User: The target is rodent protein S100-A11: MPTETERCIESLIAVFQKYSGKDGNNTQLSKTEFLSFMNTELAAFTKNQKDPGVLDRMMKKLDLNCDGQLDFQEFLNLIGGLAIACHDSFIQTSQKRI

The starting antibody Fv, numbered sequentially along its heavy (H:) and light (L:) chains, is: VH: QVQLQESGAEVMKPGASVKISCKATGYPLLQRRTEWMKQRPGGGLEYIGEIYDLFDNEYYNEKFKGKATFTADTSSNTAYMQLSSLTSEDSAVYYCARGGPVLAYWGQGTTLTVSS VL: DIELTQSPATLSVTPGDSVSLSCRASQSIGRNLHWYQQKSHEPPRLLIKYASTRESGIPSRFSGSGSGTDFTLSINSVETEDFGMYFCGQIRGGSITFGGGTKLEIK

Expert: Every structure and binding effect here comes from computation, not experiment.

User: H:N57 has no steady target contact, and L:N32 rests against target Q95. Would ordering H:N57I+L:N32L give me a better binder?

Expert: Yes, a better one is predicted, and it becomes the working design. L:L32 reaches target K96 as well as Q95, while H:I57 makes no steady contact. Neither substitution can be credited separately.

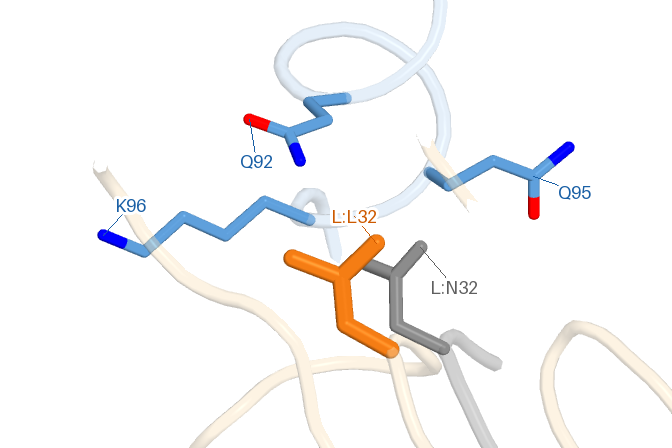
L:N32L beside target Q92, Q95 and K96, with the old side chain gray, the new one orange and the target blue. Each close-up shows one of several predicted models, with close polar atoms joined by dashes; the text follows the consensus of the predictions, so the two can differ.

User: H:L54 packs against target M58, L62 and G81. What's the likely effect of H:L54A?

Expert: Likely a large loss in binding. No reliable pose emerges, so new contacts can't be described. Alanine is probably too short to fill this hydrophobic patch.

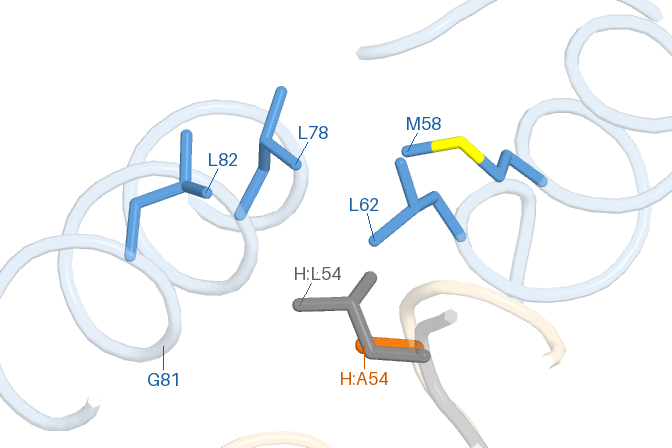
H:L54A with target M58, L62, L78, G81 and L82.

User: H:L30 grazes target K61 and L62, and L:Y50 lies against I91 and Q95. Does H:L30F+L:Y50V cost us anything?

Expert: Yes, predicted binding falls. H:F30 packs against L62 and N77, while L:V50 keeps only Q95. The added bulk or the lost I91 contact could be responsible.

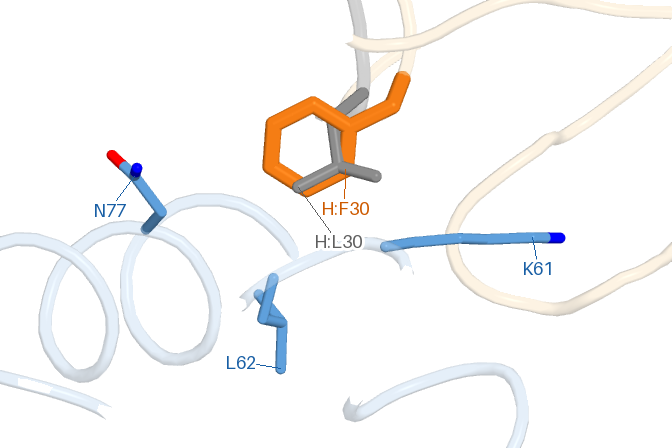
H:L30F with target K61, L62 and N77.

User: H:P28 makes no lasting contact. How does H:P28L alter recognition of the target?

Expert: Modelled recognition improves, and this becomes the working design. Leucine packs against target N77, so its longer reach probably helps, though removing proline may also relax the loop.

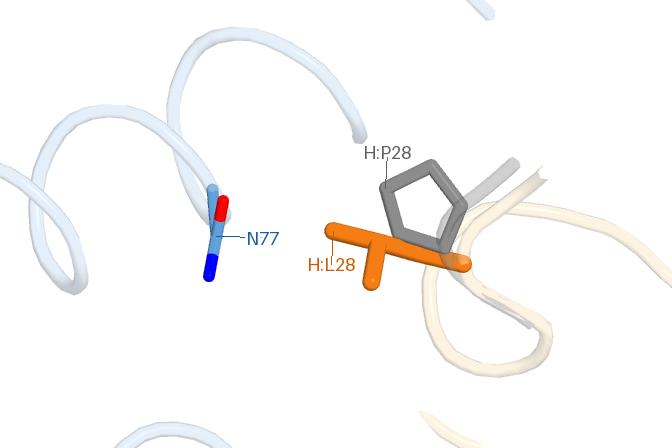
H:P28L beside target N77.

User: H:G100 brushes target D88, and L:R31 leans on I98. Could H:G100N+L:R31D give a tighter hold?

Expert: No, a looser hold is predicted. H:N100 packs against D88, but L:D31 disengages, H:P101 loses D88 and L:L32 loses K96. Asparagine may crowd its loop, or aspartate may be too short and polar for I98.

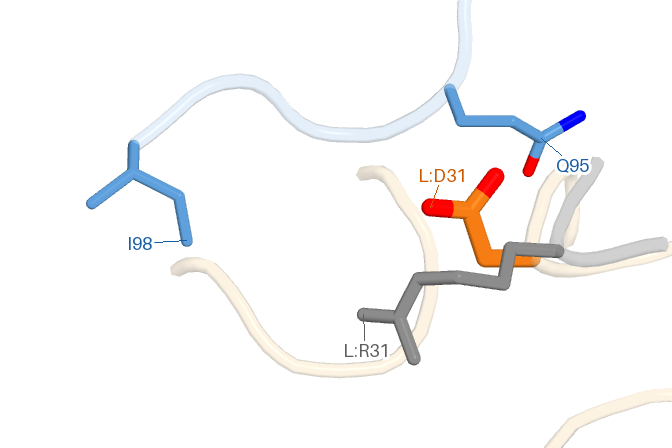
L:R31D with target Q95 and I98.

User: H:Q31 hydrogen-bonds to the backbone of target N77 and touches G81 and I84. H:P101 sits against D88 and I91. Does H:Q31H+H:P101G beat the working design's affinity?

Expert: No, predicted affinity is poorer. H:H31 keeps those contacts, adding G80 and a bond to the G81 backbone, while H:G101 only skims Q92. Losing proline's packing could hurt, but the pair leaves the cause open.

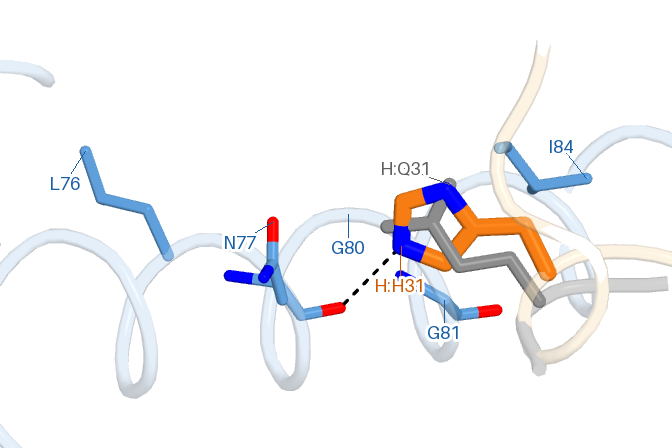
H:Q31H with target L76, N77, G80, G81 and I84.

User: At that same contact with target D88 and I91, would ordering H:P101Q give me a better binder?

Expert: No, an equivalent one is predicted, so proline stays. Glutamine keeps both contacts and hydrogen-bonds to D88, but a backbone bond from L:I91 to target Q92 disappears, perhaps offsetting the gain.

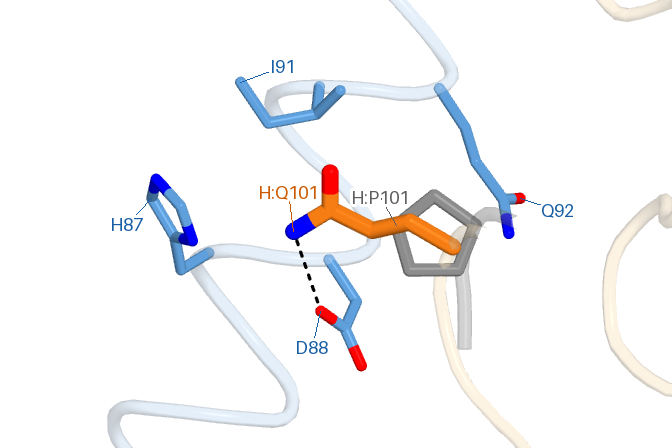
H:P101Q with target H87, D88, I91 and Q92.

User: H:R32 touches target I84, and L:R31 touches I98. What's the likely effect of H:R32Y+L:R31K?

Expert: Likely no real change, so neither is kept. Both contacts survive, and L:K31 makes a backbone-to-backbone hydrogen bond with Q95. The tyrosine ring and lysine chain probably substitute for arginine's nonpolar stem.

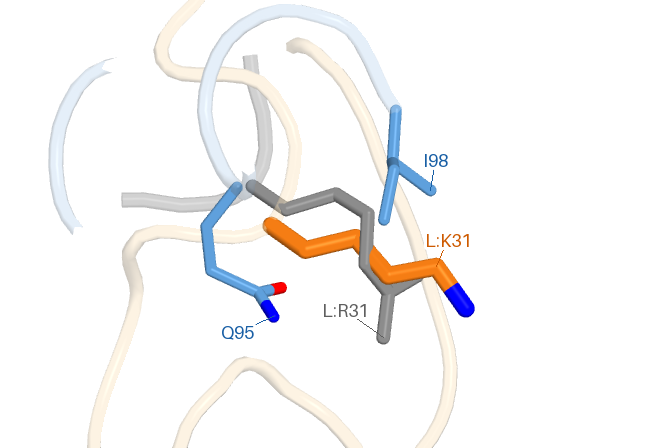
L:R31K with target Q95 and I98.

User: H:P101 meets target D88 and I91, and L:Y50 meets I91 and Q95. Does H:P101N+L:Y50P cost any binding?

Expert: No, predicted binding holds, though without a gain to carry forward. H:N101 hydrogen-bonds to the D88 backbone, and the L:P50 backbone bonds to Q95. These bonds may compensate for the lost packing.

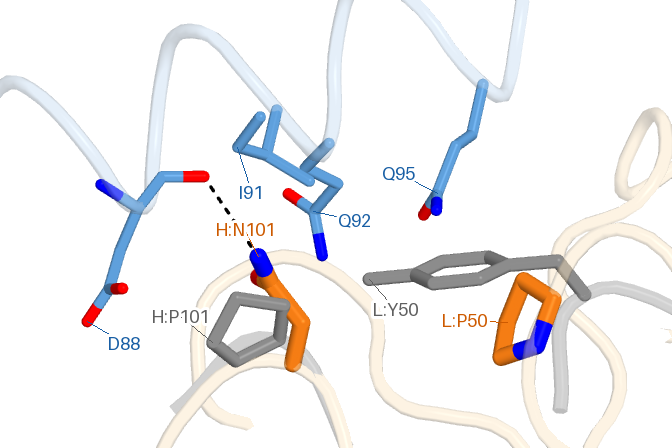
H:P101N+L:Y50P with target D88, I91, Q92 and Q95.

User: H:L30 packs against target K61 and L62, and L:R92 sits near the like-charged K96. How does H:L30N+L:R92K alter recognition?

Expert: Modelled recognition worsens sharply. H:N30 only grazes K61, and L:K92 remains near K96, although H:Y52 gains packing on A85. With the charge clash unchanged, losing leucine's hydrophobic contact is the likelier, though unisolated, cause.

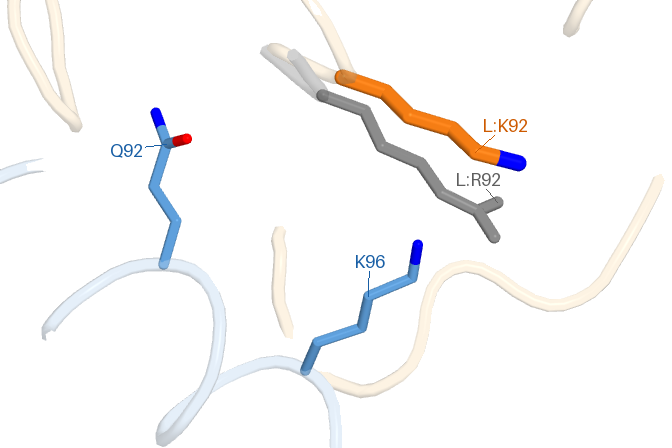
L:R92K with target Q92 and K96.

User: H:L28 rests on target N77, and H:Y52 is in faint contact with A85. Could H:L28P+H:Y52W tighten the hold?

Expert: No, the predicted hold loosens. H:W52 packs against A85, but H:P28 gives up N77, H:L54 loses G81, and H:F55 trades A85 for G81. Undoing the helpful leucine probably contributes, leaving tryptophan's own effect unclear.

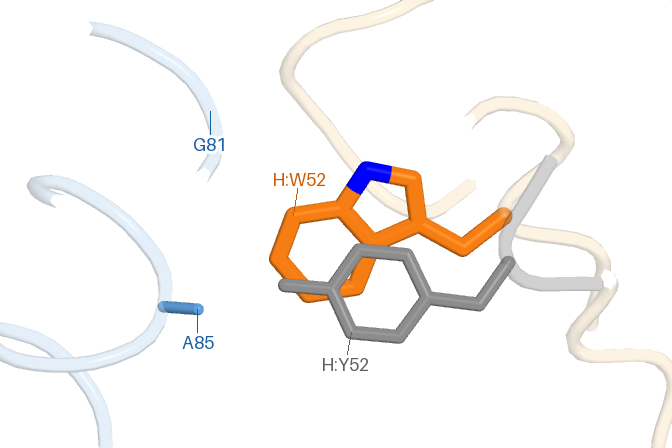
H:Y52W with target G81 and A85.

User: H:R32 lies against target I84. Does H:R32Y alone give better affinity than the working design has?

Expert: No, computed affinity is about equal, and arginine stays. Tyrosine also packs against I84, suggesting that positive charge is dispensable here.

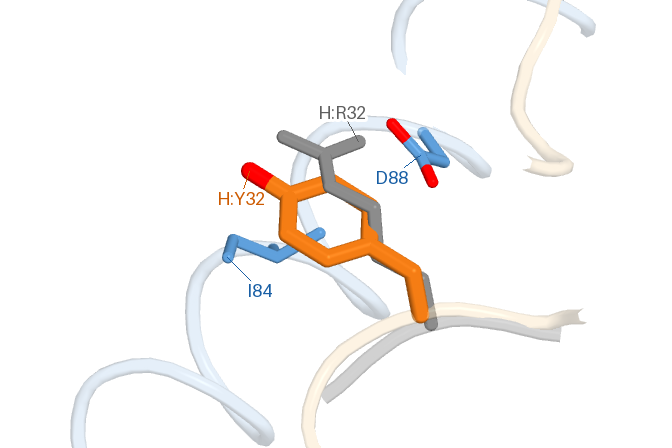
H:R32Y with target I84 and D88.

User: H:Q31 bonds to the target's N77 backbone and touches G81 and I84. Would ordering H:Q31H alone give me a better binder?

Expert: No, a worse one is predicted. Histidine again adds G80 and the G81 backbone bond, and H:R32 gains a salt bridge to D88. However, H:L28 loses N77 and H:D53 stops packing against K61. The rigid ring may displace its neighbours, though the contacts don't clearly explain the loss.

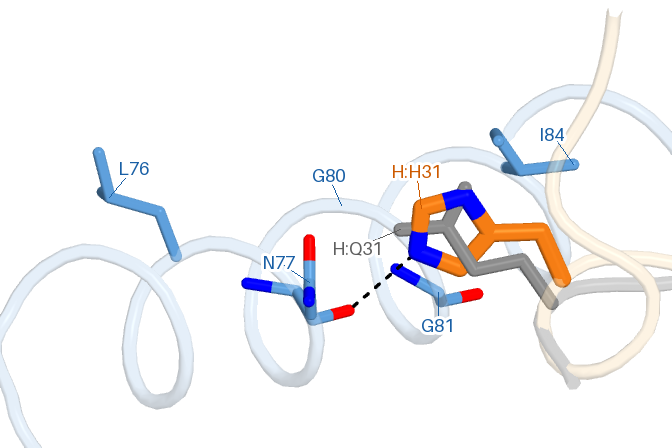
H:Q31H with target L76, N77, G80, G81 and I84.

User: L:L32 lies along target Q92, Q95 and K96. What's the likely effect of L:L32A?

Expert: Likely no real change, and leucine stays. Alanine makes no steady contact, so leucine's packing against these polar residues seems to contribute little.

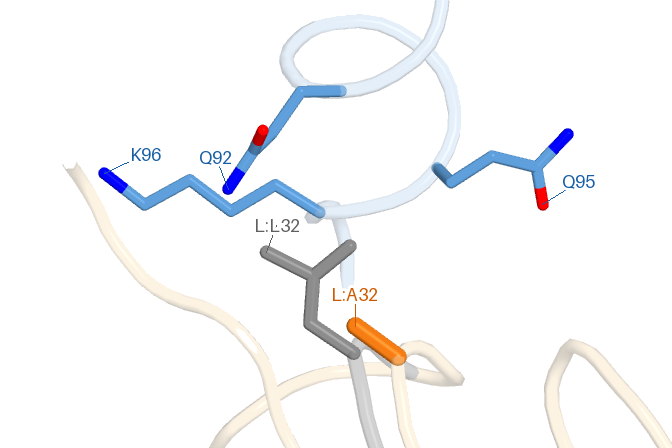
L:L32A with target Q92, Q95 and K96.

User: H:R32 covers target I84, while L:L32 meets Q92, Q95 and K96. Does H:R32N+L:L32F cost us anything?

Expert: Yes, predicted binding drops. L:F32 keeps leucine's contacts and L:R92 is no longer near K96, but H:N32 leaves I84. Asparagine is plausibly too short, though phenylalanine's bulk could also matter.

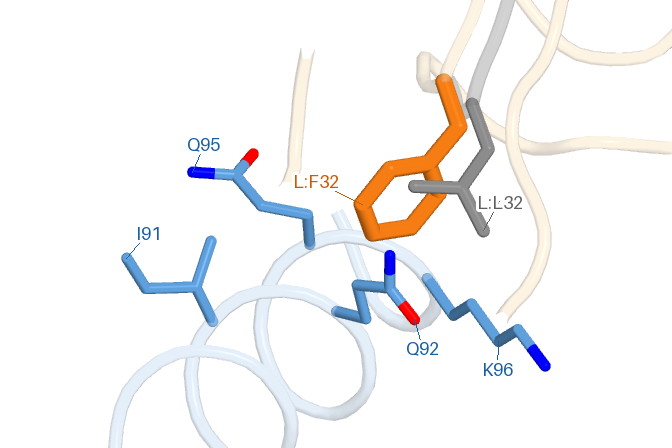
L:L32F with target I91, Q92, Q95 and K96.

User: H:D53 engages target K61 through packing, a backbone hydrogen bond and a salt bridge. How does H:D53Q alter recognition?

Expert: Modelled recognition is essentially unchanged, so aspartate stays. Glutamine keeps the packing and backbone bond, while H:P101 loses target I91. The salt bridge appears expendable.

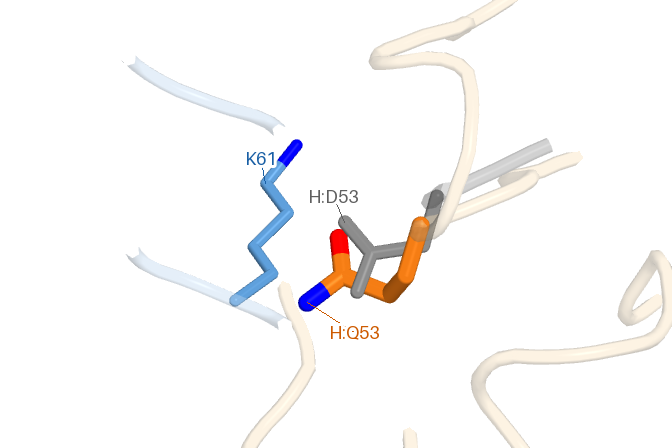
H:D53Q beside target K61.

User: H:P101 rests on target D88 and I91, and L:I96 has no steady target contact. Could H:P101Q+L:I96A give a tighter hold?

Expert: Yes, a tighter hold is predicted, making this the working design. H:Q101 keeps the packing, hydrogen-bonds to D88 and bonds through its backbone to Q92. L:A96 makes no steady contact. Since H:P101Q alone is neutral, L:I96A seems to matter, alone or in combination, perhaps by letting the neighbouring loops settle.

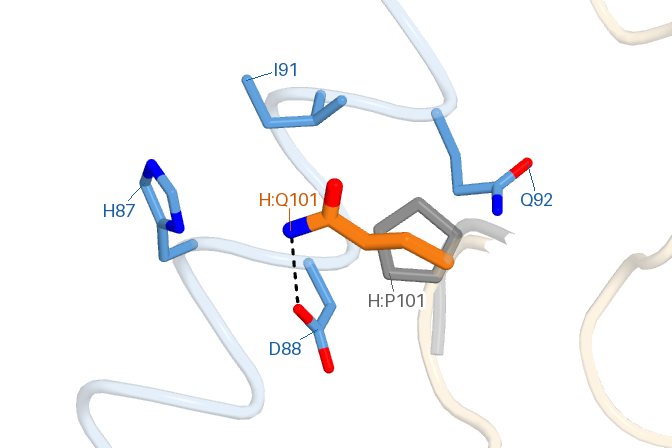
H:P101Q with target H87, D88, I91 and Q92.

User: Which design is best overall?

Expert: The one carrying H:P28L+H:N57I+H:P101Q+L:N32L+L:I96A, which has a confidently modelled interface and far better predicted binding than the start: VH: QVQLQESGAEVMKPGASVKISCKATGYLLLQRRTEWMKQRPGGGLEYIGEIYDLFDIEYYNEKFKGKATFTADTSSNTAYMQLSSLTSEDSAVYYCARGGQVLAYWGQGTTLTVSS VL: DIELTQSPATLSVTPGDSVSLSCRASQSIGRLLHWYQQKSHEPPRLLIKYASTRESGIPSRFSGSGSGTDFTLSINSVETEDFGMYFCGQIRGGSATFGGGTKLEIK

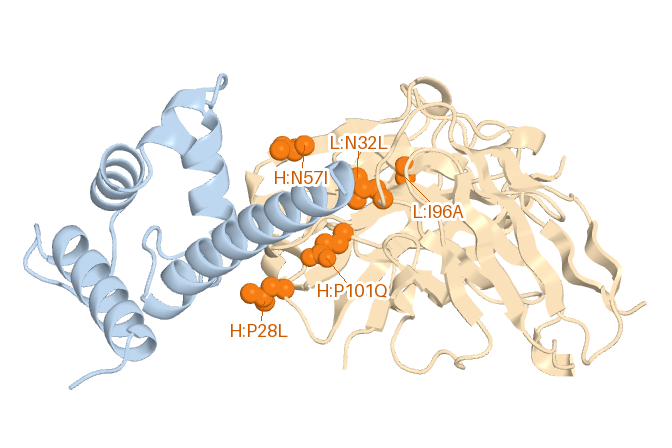
The final complex, with the target pale blue, the binder pale orange and side chains that differ from the start as orange spheres.

User: What does this target want from a binder?

Expert: The predictions favor hydrophobic side chains against its helices: H:L54 on L62 and G81, H:L28 on N77, and probably H:L30 on K61 and L62. H:F55 covers F45, M58, L82 and A85, and H:D56 pairs with R57 and K61, though neither is varied.

They also favor glutamine over histidine at H:31, bonding to the N77 backbone, and probably a residue at H:32 large enough to reach I84. H:Q101 suits D88, I91 and Q92, but shows a gain only alongside L:A96. The charge at H:53 and the packing at L:32 seem optional.

Above all, the predictions argue against shrinking H:L54 to alanine. Short polar residues at H:30, H:32 and L:31 also look risky, though that evidence comes only from paired substitutions.